Researcher: The target is bacterial pantothenate synthetase, an enzyme of vitamin B5 synthesis, and the binder is a nanobody.

Target sequence: MGALHEGHLTLMRAAKEATDFVIASVFVNPTQFGPNEDFDAYPRRFEEDCRKLESVGVDAVFHPQAADMYPQGFCTYVNVDGDITHKLCGAQRPIHFRGVATVVTKLFNITQADEAFFGQKDAQQVVVVCRFVQDMNLPVHINMVPIVREESGLARSSRNVYLSPEEKTAALVLSRSLRLAKDAYEKGERNAAVLKALVTKEIAGEPLAAIDYVDLFSFPALEAIETVDEKSLLALAVRIGKTRLIDNIILG

Starting binder: ELQLVESGGGLVQAGGSLTVSCAASGFDFRFSLMGWSRQAPGKERELVAAIDMFGSTEYADTVKGRFTISRDNAKNTLYLQMNSLKPEDTAMYYCAKALGMFEPDGYYWGQGTQVTVSG

This is the structural model for those sequences.
């Protein structure tokens, strides 16, 4: 693992601020070591991760092996069907969400958590989790942690390293367009088509940007709406040069 | 070290069949979401088939009914059986492993094996 980074720690800080007892689920796969690596390094990496988690106030670590979670003969899964797995990024991976739903359900039952925290960066995953929690009457409250942004407003993403300086400037159109829609909403605009048009018009003014989608759905149901009169997700995907970026805001 | 080594590519006539395989090492294959992607010249990489740890499969519409993904967990091997091949199926085919349970768009790719469909 050794791969706990500031994004993970941000989630843990948010959980500690909101709750009395925080459990972190840490999966370190021993098979991630290369042929020349030694299992002796694994305990030190895990100890380092535990120190990072302790530094932000995590109270316990749940660290199962995959075989503990999925013993021989395991044949049960949780599947979320319907349009929410096909929306937004074109959802070419509905089978992925089946795996997510299954493991998250197991974690909720094992930990008996009252609340769980997920990053807004992966809004579709949050929607899938919210849906099966609701559909299965799970006694867990799902909290979404806001997108972590650079000072410029650009959403933090591993893909940002592929942007040239000119492209990084152009990419600010994503957050700027979403702010225009947010401002209009705060001034009373509730028409979904108008809010989406503000975003598409702003992005169209950037020569380096090409829109993949701009969508506005109820949240977390991800149903089409004509009027924003409940919590709603305004999400977009935009290609800046050859790099595809995503961003979103919640209205309401 | 995580490795994905594809093999079995080659030249085949339209309407023919070909099986490509992927030998996997450096991770627990049994619990991984695996897939096949392809990239034709001048086109973007496209995920054509995926299979999860439970054996559930997903296919791109362009290959559904013609391609079959399977896995052999005892041999740490992923397969793609391609039937009724068309010239449009010509591409470099890549074995793919999902990077993490919560990283839906993160994959590790192999080096690829070329499939060329003539006629």
């Amino acid at each position: 693992m050794g791969a706990l980074h500031e994004g993970h720690l941000t989630l843990m800080r948010a959980a500690k601020e909101a709750t009395d007892f925080v459990i972190a689920s840490v999966f370190v796969n021993p098979t991630q070591f290369g042929p020349n690596e030694d299992f002796d390094a694994y305990p030190r990496r895990f100890e380092e991760d535990c120190r990072k988690l302790e530094s932000v106030g995590v109270d316990a670590v749940f660290h199962p092996q995959a075989a503990d979670m999925y013993p021989q003969g395991f044949c049960t899964y949780v599947n979320v069907d319907g349009d929410i797995t096909h929306k937004l990024c074109g959802a070419q991976r509905p089978i992925h969400f089946r795996g997510v739903a299954t493991v998250v359900t197991k974690l909720f039952n094992i930990t008996q958590a009252d609340e769980a925290f997920f990053g807004q960066k992966d809004a579709q995953q949050v929607v899938v989790v919210c849906r099966f929690v609701q559909d299965m009457n799970l006694p867990v409250h799902i909290n979404m942690v806001p997108i972590v942004r650079e000072e410029s407003g650009l959403a933090r993403s591993s893909r940002n390293v592929y942007l040239s300086p000119e492209e990084k400037t152009a990419a600010l159109v994503l957050s700027r367009s979403l702010r225009l829609a947010k401002d209009a909403y705060e001034k009373g605009e509730r028409n979904a088509a108008v809010l989406k048009a503000l975003v598409t018009k702003e992005i169209a003014g950037e020569p380096l940007a090409a829109i993949d989608y701009v969508d506005l759905f109820s949240f977390p149901a991800l149903e089409a709406i004509e009027t924003v009169d409940e919590k709603s997700l305004l999400a977009l995907a935009v290609r800046i040069g050859k790099t595809r970026l995503i961003d979103n805001i919640i209205l309401g | 070290e995580l490795q994905l080594v594809e093999s079995g590519g080659g030249l085949v006539q339209a309407g023919g069949s070909l099986t490509v395989s992927c030998a996997a090492s450096g991770f627990d294959f049994r619990f991984s979401l695996m897939g096949w992607s392809r990239q034709a010249p001048g086109k973007e990489r496209e995920l054509v088939a995926a299979i999860d740890m439970f054996g559930s499969t997903e296919y791109a519409d362009t290959v559904k009914g013609r391609f079959t993904i399977s896995r052999d967990n005892a041999k740490n091997t992923l397969y793609l059986q391609m039937n009724s091949l068309k010239p449009e199926d010509t591409a470099m085919y890549y074995c793919a492993k999902a990077l993490g349970m919560f990283e839906p768009d993160g994959y590790y790719w192999g080096q690829g094996t070329q499939v060329t469909v003539s006629g």

What is the site like?

Modeller: It is largely helical, including target residues 94–104, with neighbouring loops and a little strand. Every structure and outcome here is computed, not measured. Each round is compared with the parent, the best design so far.

Researcher: Should binder swaps F31M/F54Y be considered a gain in binding?

Modeller: No, they are predicted to lose binding. They sit in the binding loops CDR1 and CDR2, but neither design has a reliable pose, so contacts cannot explain the loss.

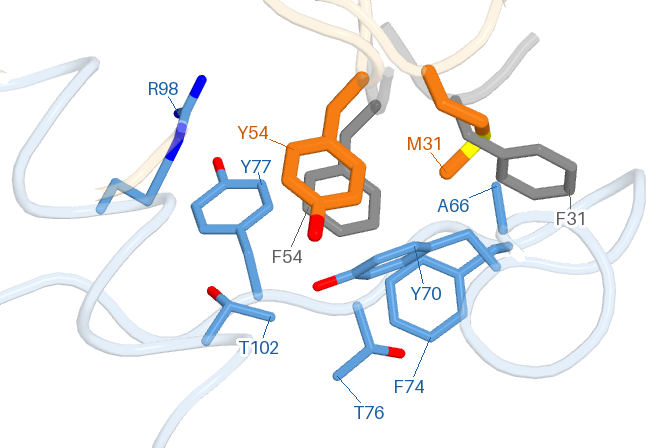
F31M/F54Y near target Y70, F74 and Y77, with old side chains gray, new ones orange and target residues blue. Only one of the repeated predictions is pictured each time, with dashes for its possible hydrogen bonds; the description keeps to bonds found in a majority of the models.

Researcher: Does L33F/F54I/Y107R tend to improve or spoil binding?

Modeller: It tends to spoil predicted binding. All three binding loops change, again without a dependable pose to interpret. The start remains the parent.

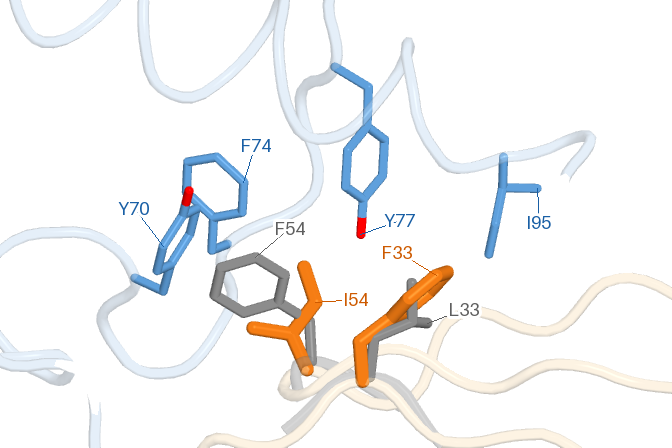
L33F/F54I near target Y70, F74, Y77 and I95, with the old binder laid onto the new pose.

Researcher: Does S56Y/G106D bind less well than the parent?

Modeller: No, it is predicted to bind better, and becomes the parent. A credible pose emerges: in CDR2, Y56 lies against target I95 and R98, while D106 in CDR3 forms a salt bridge with target R159. A ring offers more surface than serine, and aspartate adds a complementary charge, so either could be responsible.

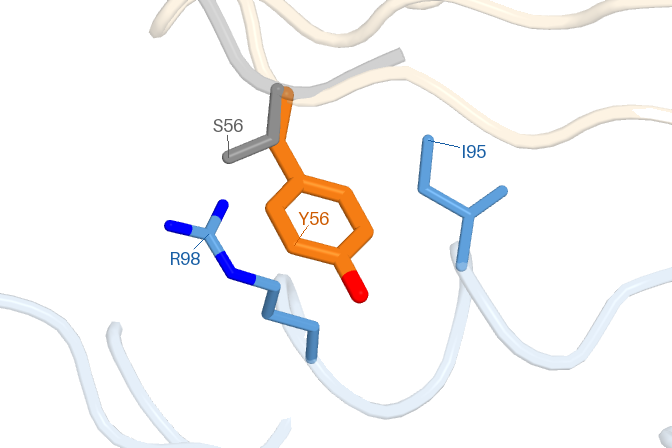
S56Y beside target I95 and R98.

Researcher: Is D28I/G100E/P104E an improvement over that parent?

Modeller: No, it is a predicted step backward, and the pose becomes uncertain. The parent's CDR1 D28 touches target P30. In CDR3, G100 has no steady partner, while P104 rests on target C89 and H96. Replacing both glycine and proline may reshape that loop.

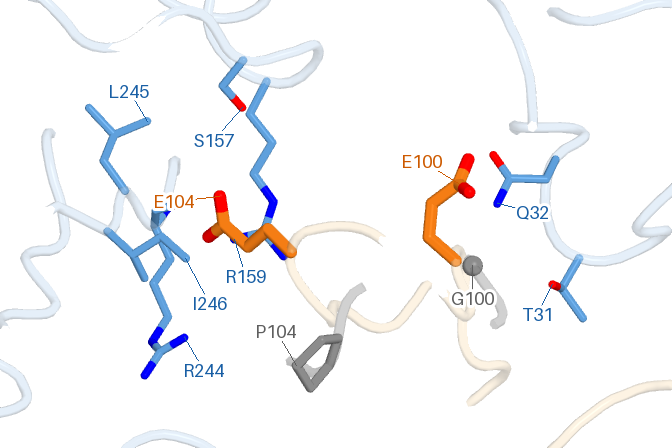
G100E/P104E laid onto the parent's pose, near target T31, Q32, R159 and R244.

Researcher: Should D52V/Y107E be considered a gain-of-binding variant?

Modeller: No, it loses heavily in predicted binding, with no trustworthy pose. The parent's D52, in CDR2, touches target I95 and forms a salt bridge with R98, which valine cannot do. Binder Y107 also gives up the ring that meets target R93. Either loss could matter.

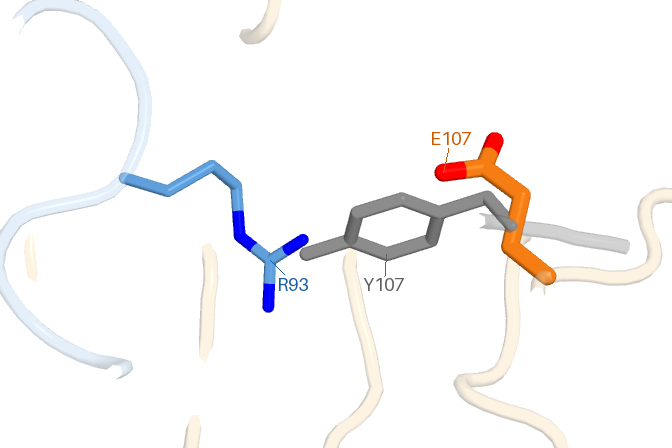
Y107E laid onto the parent's pose, beside target R93.

Researcher: Does G100L/Y107R tend to help or harm binding?

Modeller: It tends to harm predicted binding badly, leaving the placement unclear. Leucine may restrict CDR3 where glycine allows flexibility, and arginine would bring positive charge to where the binder's tyrosine meets target R93.

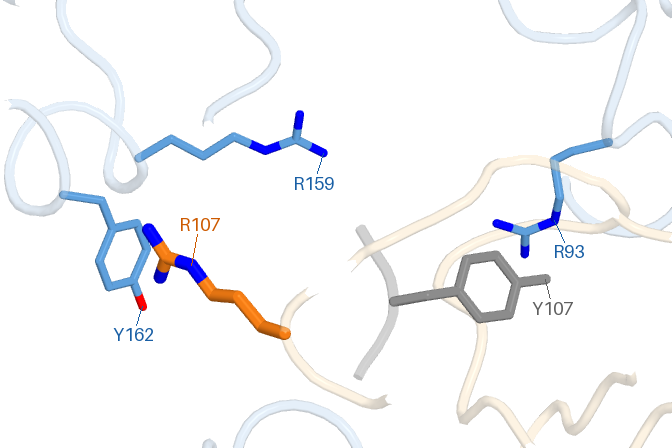
Y107R laid onto the parent's pose, near target R93, R159 and Y162.

Researcher: Does I51Y/E58F/F102W bind less well than the parent?

Modeller: Yes, far less well in the predictions, and without a reliable pose. In the parent's CDR2, I51 grazes target I95, while E58 contacts target P94 and hydrogen-bonds to the I95 backbone. In CDR3, F102 nestles against target V100, V103 and V104. Phenylalanine cannot keep the glutamate's hydrogen bond, and tryptophan may crowd the valines.

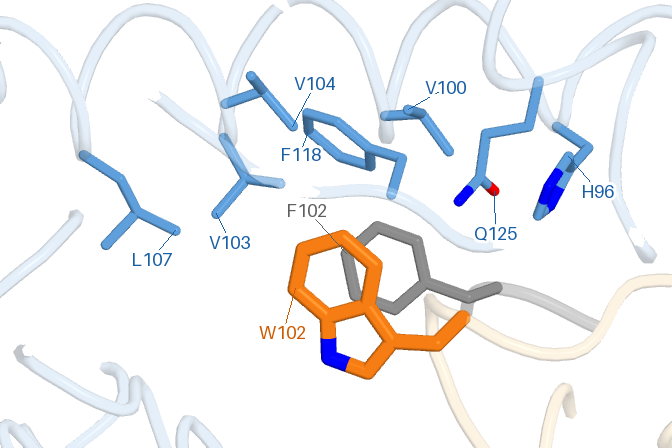
F102W among target H96, V100, V103 and V104.

Researcher: Is F31L/K97Q an improvement?

Modeller: No, modelled binding falls. In CDR1, F31 reaches target A66, A67 and Y70, whereas leucine keeps only A66. In CDR3, both K97 and Q97 touch and hydrogen-bond to target T31. Reduced packing is a plausible cause, though the lysine's charge goes too.

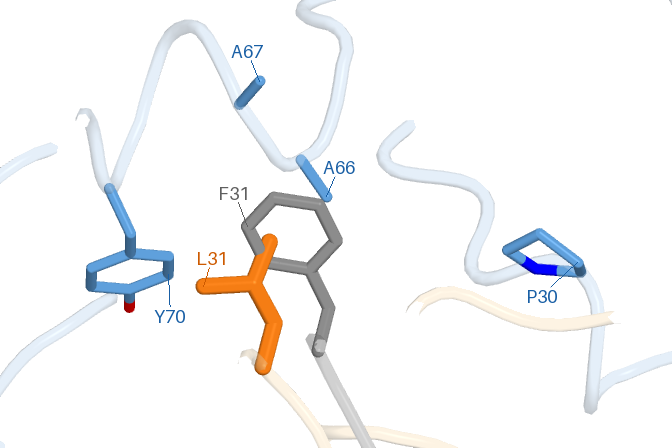
F31L near target A66, A67 and Y70.

Researcher: Should D28E/Y56P/F102L count as a gain in binding?

Modeller: No, it brings a large predicted loss and an unresolved pose. Binder D28, beside target P30, merely lengthens. However, proline removes the ring lying on target I95 and R98, and leucine offers the target's three valines less surface than phenylalanine. Losing either ring may be costly.

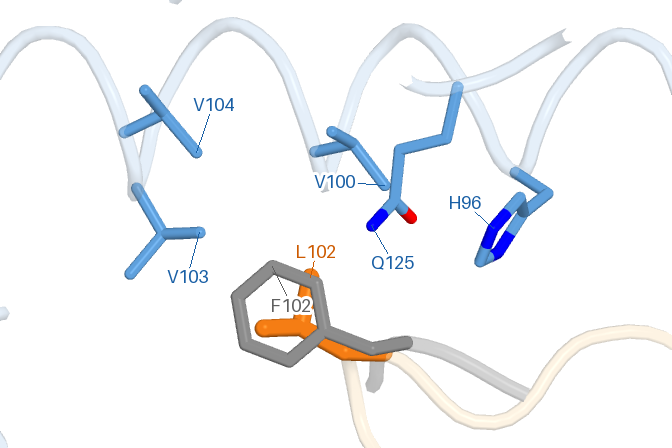
F102L near target V100, V103, V104 and Q125.

Researcher: Does Y56F/A98K tend to improve or spoil binding?

Modeller: It tends to improve predicted binding, and both swaps are carried forward. Binder F56 keeps target R98 and trades I95 for Y77. In CDR3, A98 only brushes target T31, while the longer lysine hydrogen-bonds to target H96. That bond may help, although the binder loses the D52 salt bridge, the M101 backbone bond to target H96 and the Y107 contact with target R93. Binder E103 also ends up near the like-charged target D122, so the contacts explain this gain only partly.

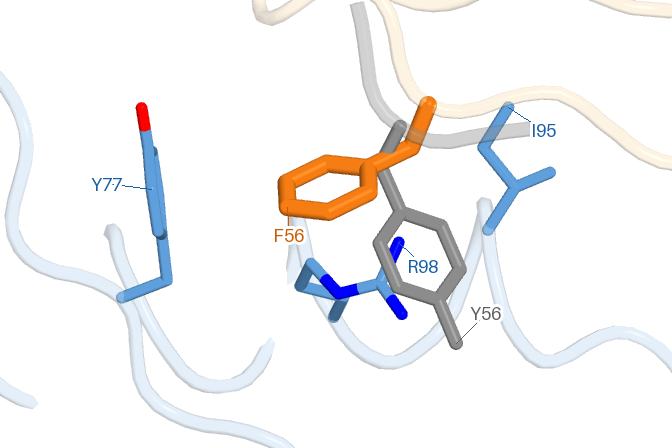
Y56F near target Y77, I95 and R98.

Researcher: Does F56H/E58V/Y108L bind less well than this parent?

Modeller: Yes, it is expected to bind less well. Binder H56 keeps the ring's partners and adds a hydrogen bond to target R98, and CDR3 L108 still meets target P35. Binder V58 touches target I95 but loses the bond to its backbone. That loss may outweigh the gains, which include framework L47 reaching target Q92 and relief of the E103 repulsion.

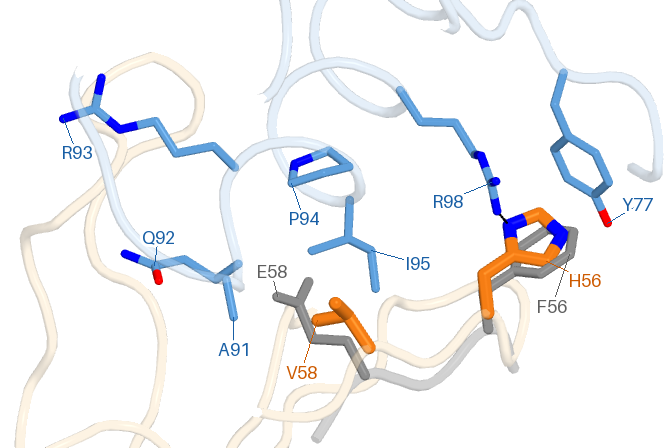
F56H/E58V near target Y77, P94, I95 and R98.

Researcher: Is F54L/F56W/F102M an improvement over the parent?

Modeller: No, it is a large predicted step backward, with no convincing pose. Three aromatic contacts change together: binder F54 with target Y70, F74 and Y77, binder F56 with target Y77 and R98, and binder F102 with the target valines and Q125. Flexible methionine may fit that last patch poorly, but its effect is not isolated.

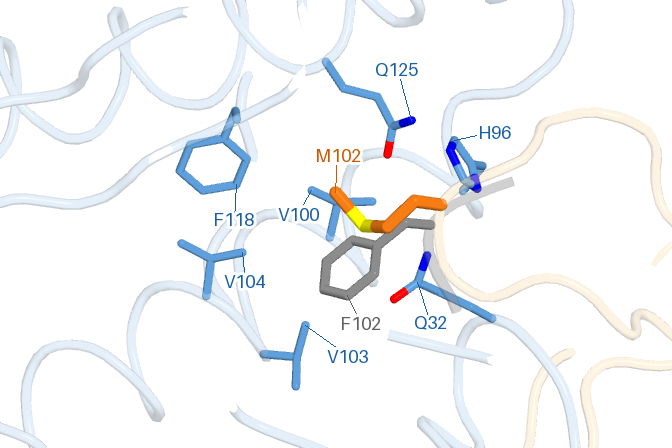
F102M near target V100, V103, V104 and Q125.

Researcher: Should F54G/E103D be considered a gain-of-binding variant?

Modeller: No, predicted binding is about level, so the parent stays. Glycine gives up the target's aromatic cluster, only grazing Y77, and binder F56 loses that tyrosine too. Meanwhile, CDR3 D103 replaces repulsion near target D122 with a salt bridge to R159. Binder D52 regains its salt bridge, A50 meets target I95, and the backbone of binder P104 bonds to target R93. Gains and losses may cancel.

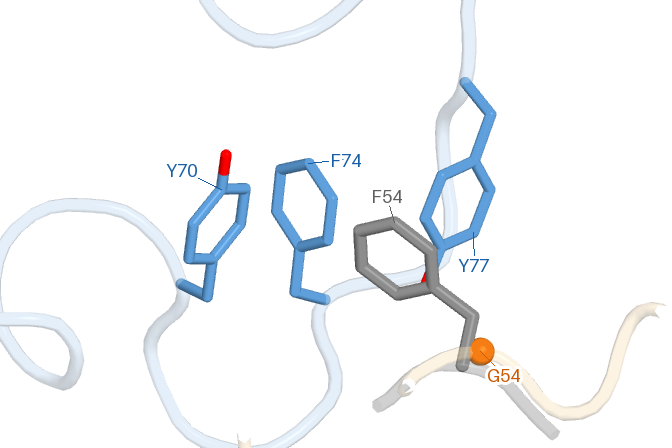
F54G beside target Y70, F74 and Y77.

Researcher: Does F31I/F54G/M101V tend to help or harm binding?

Modeller: It tends to help predicted binding greatly, and becomes the parent. The pose shifts. Binder I31 meets target A66 and Y70 instead of A66 and A67. In CDR3, V101 keeps target V103, trades target F27 for V100, and bonds through its backbone to target H96. Binder G54 only skims target Y77 and R98, and binder F56 leaves that tyrosine. However, CDR1 R30 now hydrogen-bonds to the backbones of target Y70 and P71 and touches Q72. Smaller side chains may permit this reseating, though no single swap can be credited.

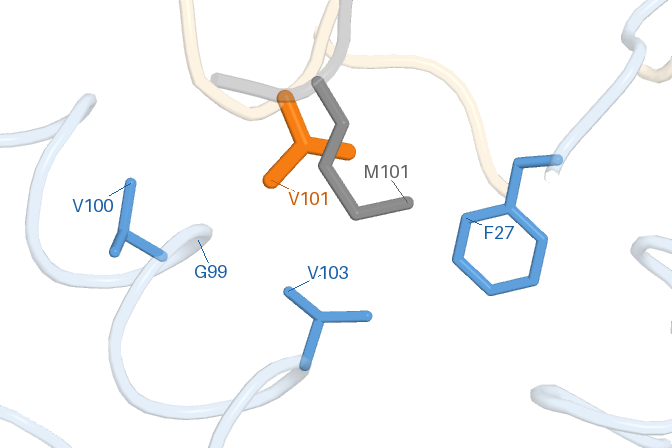
M101V near target F27, G99, V100 and V103.

Researcher: Does I31Y/M53W bind less well than that parent?

Modeller: Yes, far less well, as modelled. Binder Y31 keeps its partners and adds a hydrogen bond to the target Y70 backbone. In CDR2, though, M53 spans target Y70, F74 and Y77, whereas tryptophan reaches only Y77. Binder R30 also loses its hold on target Y70, P71 and Q72. The added bulk may push these loops out of place.

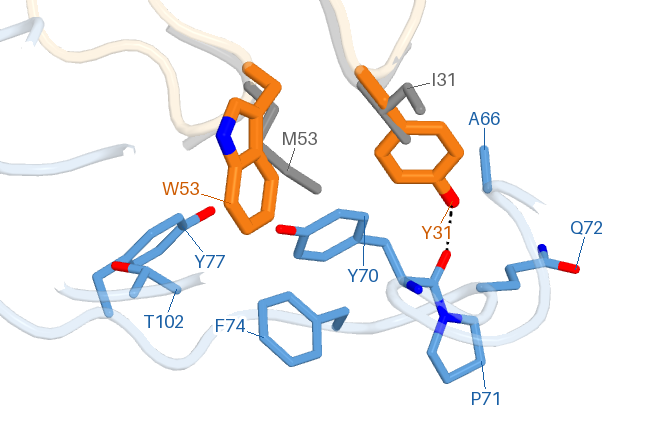
I31Y/M53W near target A66, Y70, P71, Q72, F74 and Y77.

Researcher: Which design is best overall?

Modeller: The one carrying F31I/F54G/S56F/A98K/M101V/G106D. It is predicted to bind far better than the start, with moderate confidence in its interface.

Final binder: ELQLVESGGGLVQAGGSLTVSCAASGFDFRISLMGWSRQAPGKERELVAAIDMGGFTEYADTVKGRFTISRDNAKNTLYLQMNSLKPEDTAMYYCAKKLGVFEPDDYYWGQGTQVTVSG

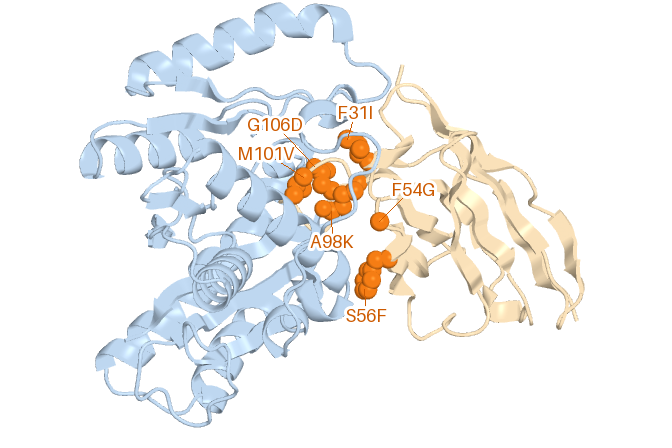
The final complex, with the target pale blue, the binder pale orange and side chains that differ from the start as orange spheres.

Researcher: What does this target want from a binder?

Modeller: The predictions favor hydrophobic contacts of limited size: binder V101 and F102 against the target's valines, binder I31 against target A66 and Y70, and binder M53 across the aromatic cluster, with glycine beside it at 54. Around target I95 and R98, they favor a phenyl ring at binder 56 and acidic side chains at 52 and 58. The binder's long, basic R30, K97 and K98 supply hydrogen bonds, and its D105 pairs with target R244.

Because the swaps come in groups, the cautions are tentative. The predictions favor keeping binder F102 and the CDR3 residues G100, P104 and Y107, while avoiding hydrophobic replacements at 52 and 58 and bulky rings together at 31 and 53.